Designing an antibody against an AbrB/MazE/SpoVT family protein

The surface this antibody covers is made mostly of helices and loops, with many acidic side chains around a small hydrophobic patch. It belongs to an AbrB/MazE/SpoVT family DNA-binding domain-containing protein from Methanosarcinales. All structures and outcomes here are computed rather than measured, with each change judged by how a prediction rates the interface.

Target sequence: MVDNEVKDFINREDRDFRVCTSCSGPVLVPLDMARAKPSDIEIKVGDNTLFVSIVMARYTRRIHKSMLDQYMWLLENGQGCELD

Starting antibody Fv: VH: EVQLQESGPSLVKPSQTLSLTCSVTGDPVTSGRGSWIRKFPGNKLEYMGYISKSGDTLYHPSLKSRISITRDTSKNQYYLQLNSVTTEDTATYYCARHPLEYWGQGTSVTVSS VL: DIVLTQSPATLSVTPGDSVSLSCRASQSLSFSLHWYQQKSHESPRLLIKYIKILESGIPSRFSGSGSGTDFTLSINSVETEDFGMYFCQQRLTDLVTFGGGTKLEIK

Co-folded model of the target and the binder:
């Protein structure tokens, strides 16, 4: 399930996104920061696709606003480790 | 990289239809939201509207009765049509791709008798 | 429509001065406030996204701050290439709007 604020963000940005793991936990990122994998779960959000890594799909039932907050933090502080 | 370039007439008479083309390279027009923006004399920017990946449109309310945004996927182009122009439509016209990171160079259009 | 009000309309400065440009929104924007620069005869260039995130290739003398309805673009030690127009932009809704602009000009 995807929080409405996350859906609205994806729609306004008009881009595909991926939910994956970072050093600080789950994060929502555009595909140029973390490529979609064939194993990802695909969720349609308007005209865009949200890809969810299989690791995250096993861990959570909900794509939470905090994953978007983590993306903002990552943009501000830089990518310190690989996203999975 | 997406690149965009506007083309069309630089002079249009009042009451005519302004027609502009945006040629896109580096990405299909169906892969992103294409937008039209204009800058008036005096440096005011107005977002005119968009065509979505699926072909749906949204227009600025003040233009809704006379604007049309379309595309041709085989030519990879966006189009702007603005009907019944007046001198107040004199502006530089830009096309852009969402999230408005990639802009064309702009084309200057004067509406004058 | 979300109205963005920029002030001042014109800012006349000498290279080396530090400046702040204001943008106020008619409603809260969350993080959906962005800044563009437009120099003469150029298209708009994205400087800052999401209030304070510098776009790649933008000098560190540029910074953004603010929240809610009040936002600021700061330029620390203005350089000659910085003169031109500055616009704030919101994308909270599908109908994108821009501020009226601030012209940064040499004194």
């Amino acid at each position: 399930m995807v929080d409405n604020e996350v859906k609205d963000f994806i729609n306004r940005e008009d881009r595909d996104f991926r939910v994956c793991t970072s050093c600080s936990g789950p994060v929502l990122v555009p595909l140029d920061m973390a490529r979609a994998k064939p194993s990802d779960i695909e969720i349609k959000v308007g005209d865009n696709t949200l890809f969810v890594s299989i690791v995250m799909a096993r861990y959570t039932r909900r794509i939470h606003k905090s994953m978007l907050d983590q993306y903002m933090w990552l943009l501000e502080n830089g990518q310190g480790c690989e996203l999975d | 990289e997406v690149q965009l370039q506007e083309s069309g007439p630089s002079l249009v008479k009042p009451s005519q239809t302004l027609s502009l083309t945006c040629s896109v390279t580096g990405d299909p027009v169906t892969s992103g939201r294409g937008s039209w923006i204009r800058k008036f004399p005096g440096n005011k920017l107005e977002y005119m509207g968009y065509i979505s990946k699926s072909g749906d449109t949204l227009y600025h309310p003040s233009l809704k009765s006379r604007i049309s945004i379309t595309r041709d996927t085989s030519k990879n182009q966006y189009y702007l049509q603005l009907n019944s122009v007046t001198t107040e439509d004199t502006a530089t016209y830009y096309c852009a791709r969402h999230p408005l990171e990639y802009w064309g160079q702009g084309t200057s259009v004067t509406v004058s008798s | 429509d979300i109205v963005l009000t920029q002030s001042p309309a014109t800012l006349s400065v000498t290279p080396g001065d530090s400046v702040s440009l204001s943008c106020r929104a008619s409603q809260s924007l969350s993080f959906s406030l962005h800044w563009y620069q437009q120099k003469s005869h150029e298209s708009p260039r994205l400087l800052i996204k999401y209030i304070k995130i510098l776009e790649s290739g933008i000098p560190s003398r540029f910074s953004g701050s603010g929240s809610g309805t009040d936002f600021t673009l700061s330029i620390n030690s203005v350089e000659t290439e910085d003169f031109g127009m500055y616009f704030c932009q919101q994308r909270l809704t599908d109908l994108v709007t821009f501020g009226g602009g601030t012209k940064l000009e040499i004194k």

Heavy-chain residues carry the prefix H:, light-chain residues L:, and target residues none. Numbering is sequential along each chain. Every step makes one change to the baseline, the best design so far.

At the start, the heavy chain meets N11, D14, D47 and N48. The light chain covers hydrophobic F9, L68, M72 and L75, and forms salt bridges with R12, E13 and E76.

Problem: What does L:T93N do in CDR-L3?

Solution: It is predicted to weaken binding. Threonine and asparagine both only graze R12, so their own contacts do not explain this. Heavy-chain contacts also shift, bringing H:D56 near the similarly charged D47.

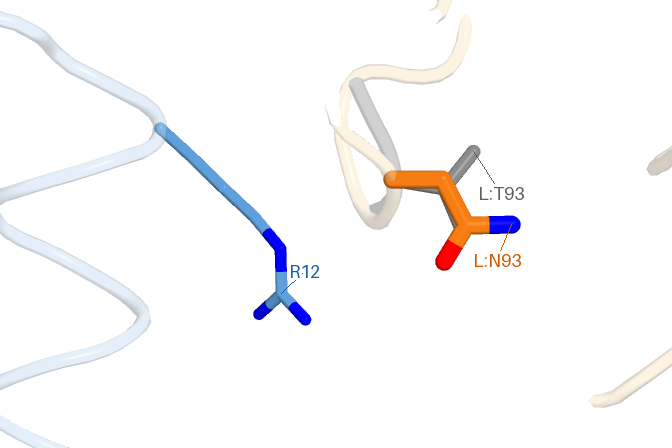
L:T93N beside R12, with the old side chain in gray, the new one in orange and the target in blue. Dashes in these pictures mark polar contacts in a single prediction; the text counts only contacts that most of the models share.

Problem: How does L:F31Y, which adds a hydroxyl in CDR-L1, fare?

Solution: It is superior by the score and becomes the baseline. The ring loses contact with F9 but still rests against L68 and M72, and now also touches and hydrogen-bonds to D69. Next door, L:S30 gains a hydrogen bond to E5. Tyrosine probably suits this border between hydrophobic and acidic surface.

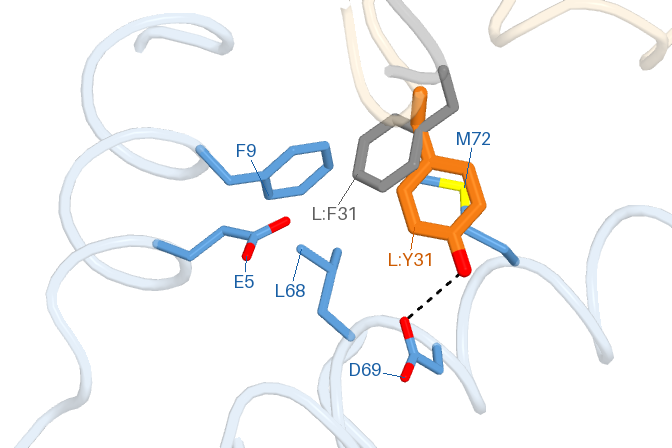
L:F31Y with target residues E5, F9, L68, D69 and M72.

Problem: What happens when L:Y50F removes a hydroxyl in CDR-L2?

Solution: Binding is predicted to strengthen, and the change is kept. A hydrogen bond to E13 disappears, while the ring stays nestled among F9, E13, M72 and L75. That bond may not repay the cost of taking the hydroxyl out of water.

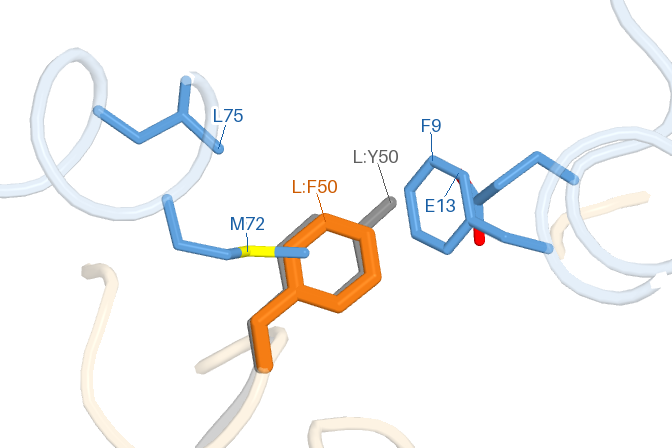
L:Y50F among F9, E13, M72 and L75.

Problem: What comes of H:R33Y in CDR-H1?

Solution: The design is far inferior by the score, so arginine stays. Tyrosine preserves the D14 contacts but trades a hydrogen bond to the N11 backbone for one to D47. Either the rigid ring or the loss of positive charge could be responsible.

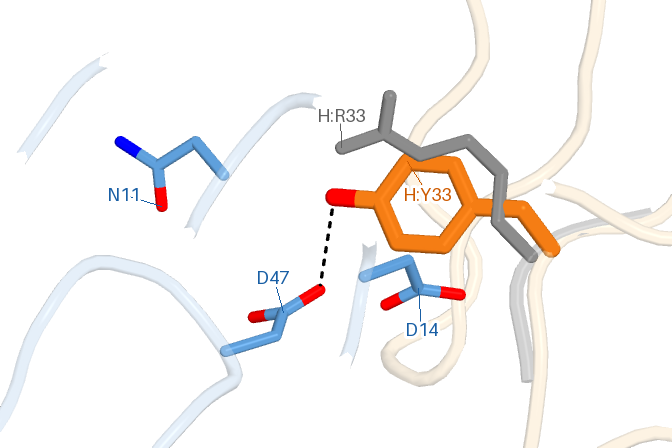
H:R33Y with N11, D14 and D47.

Problem: How does CDR-L3 respond to L:T93W?

Solution: Predicted binding weakens sharply. Tryptophan, like threonine, hardly reaches R12, but neighboring L:D94 loses its salt bridge to that residue. H:H98 and L:R91 gain contacts that apparently fail to compensate. Since asparagine also does poorly, threonine may help set the loop's shape.

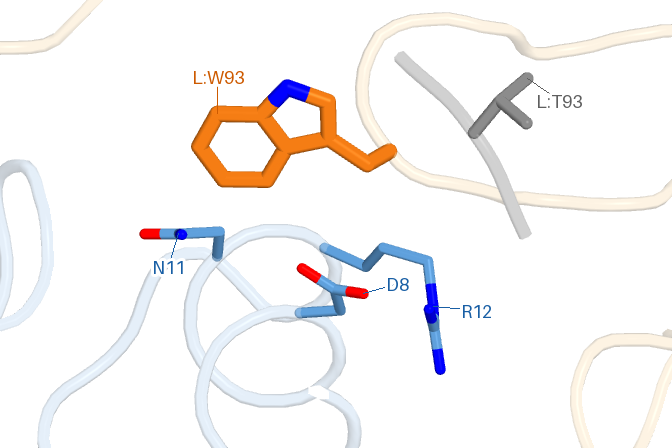
L:T93W with D8, N11 and R12.

Problem: What if L:Y31R puts a positive charge in CDR-L1?

Solution: This is far inferior by the score. Arginine forms salt bridges with E5 and D69 and still touches M72, but gives up tyrosine's packing against L68 and D69. Several heavy-chain contacts rearrange too. An aromatic ring seems to be worth more here than charge pairing.

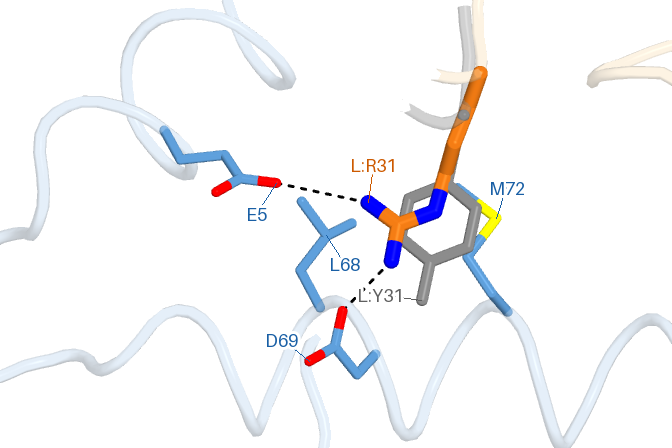
L:Y31R with E5, L68, D69 and M72.

Problem: What follows when H:H98G removes a side chain from CDR-H3?

Solution: The change is predicted to strengthen binding and joins the baseline. Going into this step, histidine only brushes R12 and D14, and glycine merely brushes D14. The contacts leave the gain unexplained, though glycine might let the loop settle more easily.

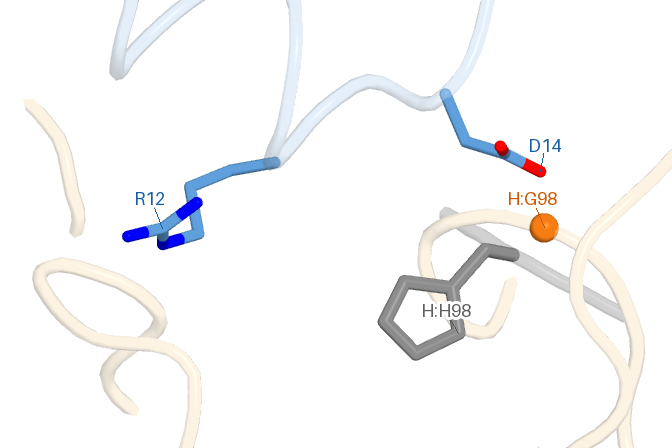
H:H98G near R12 and D14.

Problem: How does L:F50M, a swap of ring for flexible chain, compare?

Solution: It is predicted to weaken binding greatly. Methionine still lies against F9, E13 and M72 but loses L75. Being hydrophobic is apparently not enough, and spanning this patch may take the breadth of a ring.

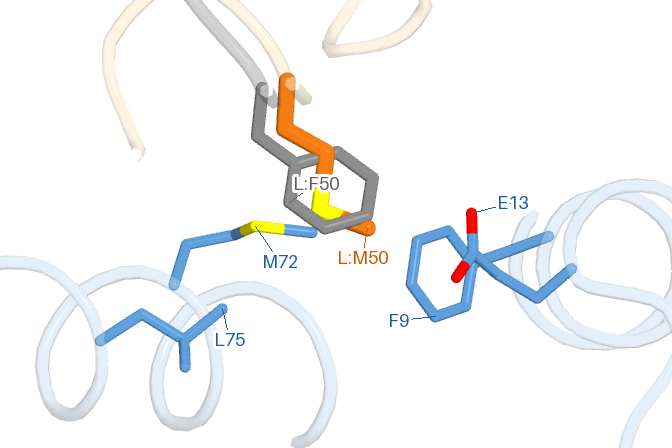
L:F50M with F9, E13, M72 and L75.

Problem: What is the effect of L:K52R in CDR-L2?

Solution: The design is about level by the score, and lysine stays. Both side chains lean on E76, but only lysine forms a salt bridge with it, which suggests that this bridge adds little.

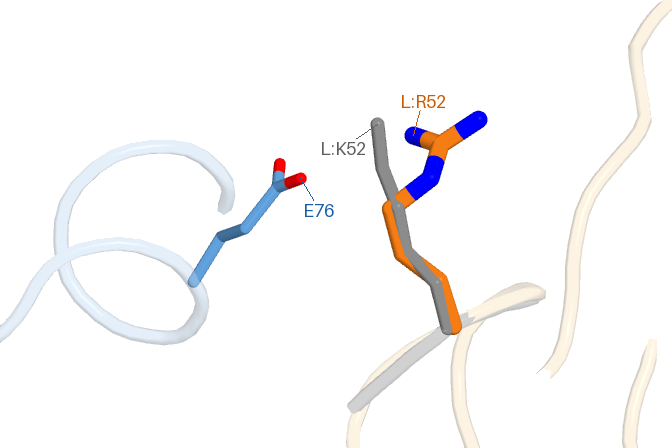
L:K52R beside E76.

Problem: What does H:G32F do by adding a ring to CDR-H1?

Solution: Predicted binding is essentially unchanged, so glycine remains. Either residue only skims D14, and the extra bulk finds no new partner.

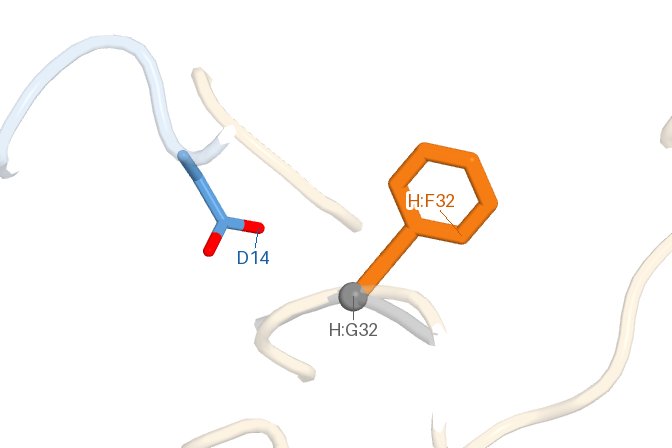
H:G32F near D14.

Problem: How does H:K53Y play out in CDR-H2?

Solution: By the score, it is far inferior. Lysine lies along D14 and D47 and hydrogen-bonds to N48, whereas tyrosine keeps only the D47 contact. A long, flexible, positive side chain plausibly fits better between these acidic loops.

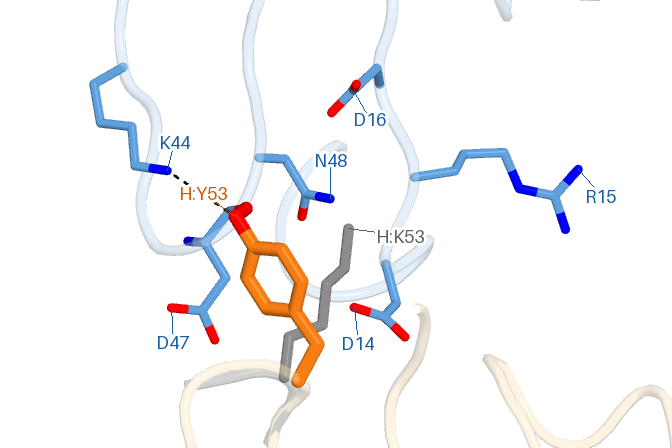
H:K53Y with target residues including D14, D47 and N48.

Problem: What happens with H:R33N, a smaller polar residue in CDR-H1?

Solution: It roughly ties by the score, and the baseline keeps arginine. Asparagine loses the bond to N11, retains the backbone hydrogen bond to D14 and packs against that residue, while H:K53 trades its D14 packing for a salt bridge. Neither arginine's charge nor its N11 bond looks essential, which points to the ring as tyrosine's likely problem at H:33.

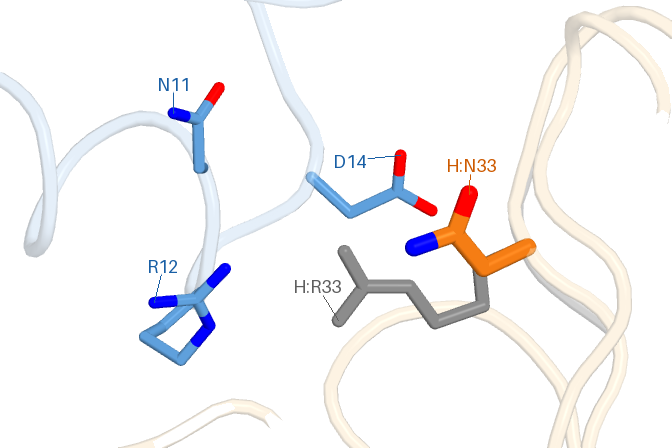
H:R33N with N11, R12 and D14.

Problem: Where does L:L92I in CDR-L3 leave the design?

Solution: Predicted binding hardly moves, and leucine stays. Both isomers make only glancing contact with R12, so the position of the branch probably matters little.

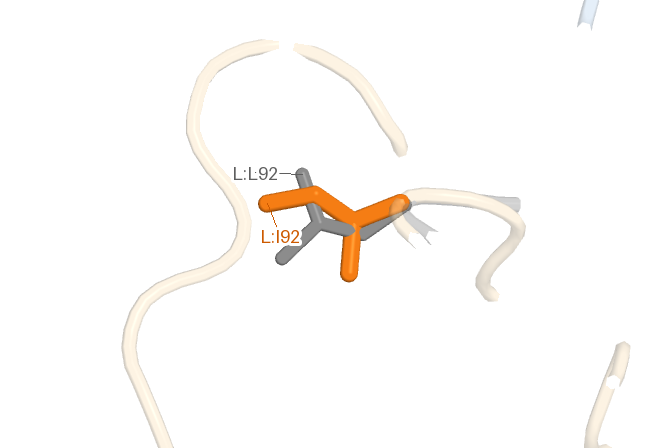
A close-up of L:L92I.

Problem: What if H:S52D brings a negative charge into CDR-H2?

Solution: The result is comparable by the score and is not adopted. Serine's hydrogen bond to D47 gives way to a close approach of like charges, which is normally unfavorable. Elsewhere, L:T93 gains a backbone hydrogen bond to R12 and H:K53 loses its D14 packing. The contacts do not clearly explain the tolerance.

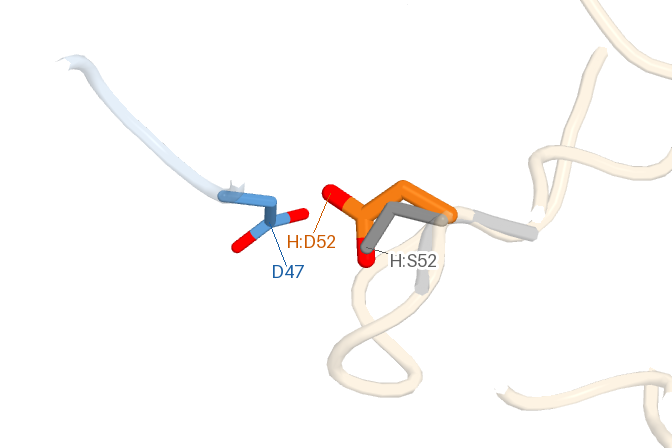
H:S52D beside D47.

Problem: How does H:S54N fare in the same loop?

Solution: Binding is predicted to stay about the same, so serine remains. Asparagine keeps the hydrogen bond to D47 and adds packing there, and H:K53 swaps its D14 packing for a salt bridge. However, H:D56 now sits near D47, and their repulsion may offset any gain.

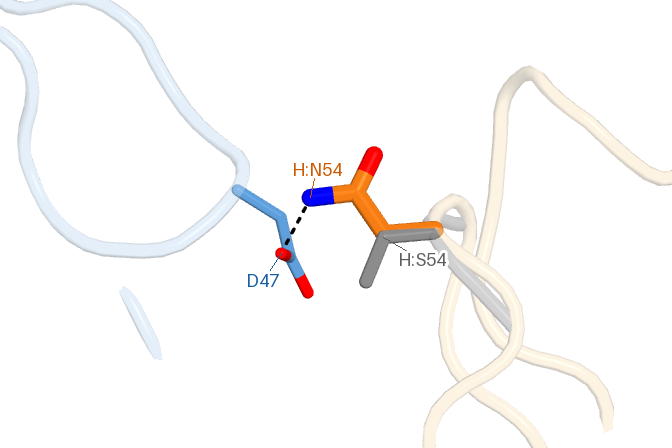
H:S54N beside D47.

Problem: What does L:F50P do in CDR-L2?

Solution: It is predicted to weaken binding by a wide margin. Proline touches only M72, giving up F9, E13 and L75, and it may also constrain the backbone. As with methionine, poorer coverage of the patch is the likely cause.

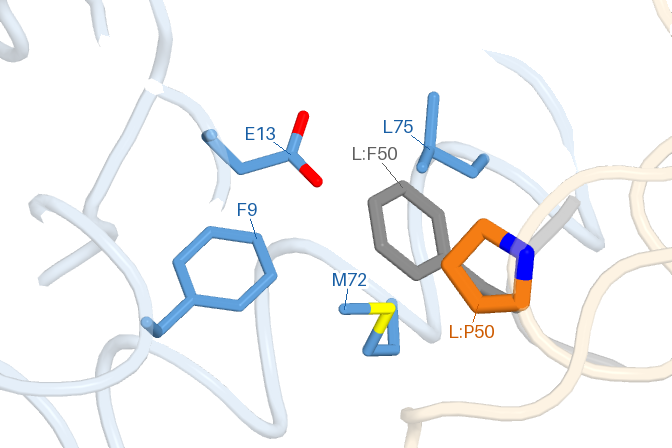
L:F50P with F9, E13, M72 and L75.

The best design carries L:F31Y, L:Y50F and H:H98G. It is far superior to the start by the score, and its interface is predicted with confidence.

Final antibody Fv: VH: EVQLQESGPSLVKPSQTLSLTCSVTGDPVTSGRGSWIRKFPGNKLEYMGYISKSGDTLYHPSLKSRISITRDTSKNQYYLQLNSVTTEDTATYYCARGPLEYWGQGTSVTVSS VL: DIVLTQSPATLSVTPGDSVSLSCRASQSLSYSLHWYQQKSHESPRLLIKFIKILESGIPSRFSGSGSGTDFTLSINSVETEDFGMYFCQQRLTDLVTFGGGTKLEIK

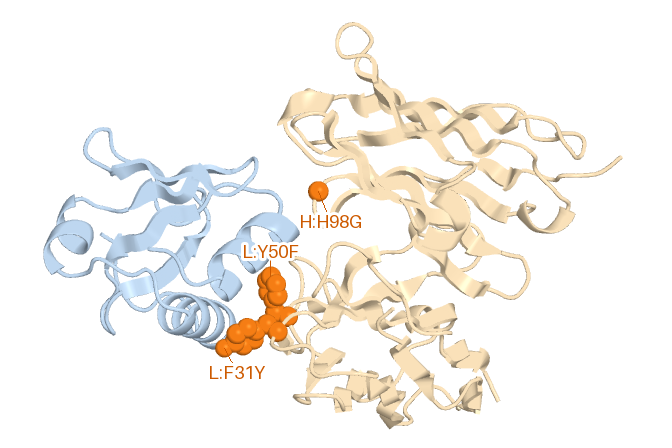
The final complex, with the target in pale blue, the binder in pale orange and the side chains that differ from the start as orange spheres.

Against this target, the predictions favor aromatic rings on the hydrophobic patch: phenylalanine at L:50 across F9, M72 and L75, and tyrosine at L:31 where the patch meets D69. Around them, L:I53 covers L75 and E76, lysine or arginine serves at L:52, and L:R91 and L:D94 pair with E13 and R12. On the heavy chain, they favor lysine at H:53, glycine over histidine at H:98, and arginine or asparagine at H:33. Small polar residues at H:52 and H:54 face D47 and tolerate the swaps tried.

The predictions argue against giving up either of those light-chain rings, placing tyrosine at H:33 or H:53, or replacing L:T93 with asparagine or tryptophan. Even on so acidic a surface, an extra salt bridge or hydrogen bond appears to be an unreliable substitute for a side chain that fits.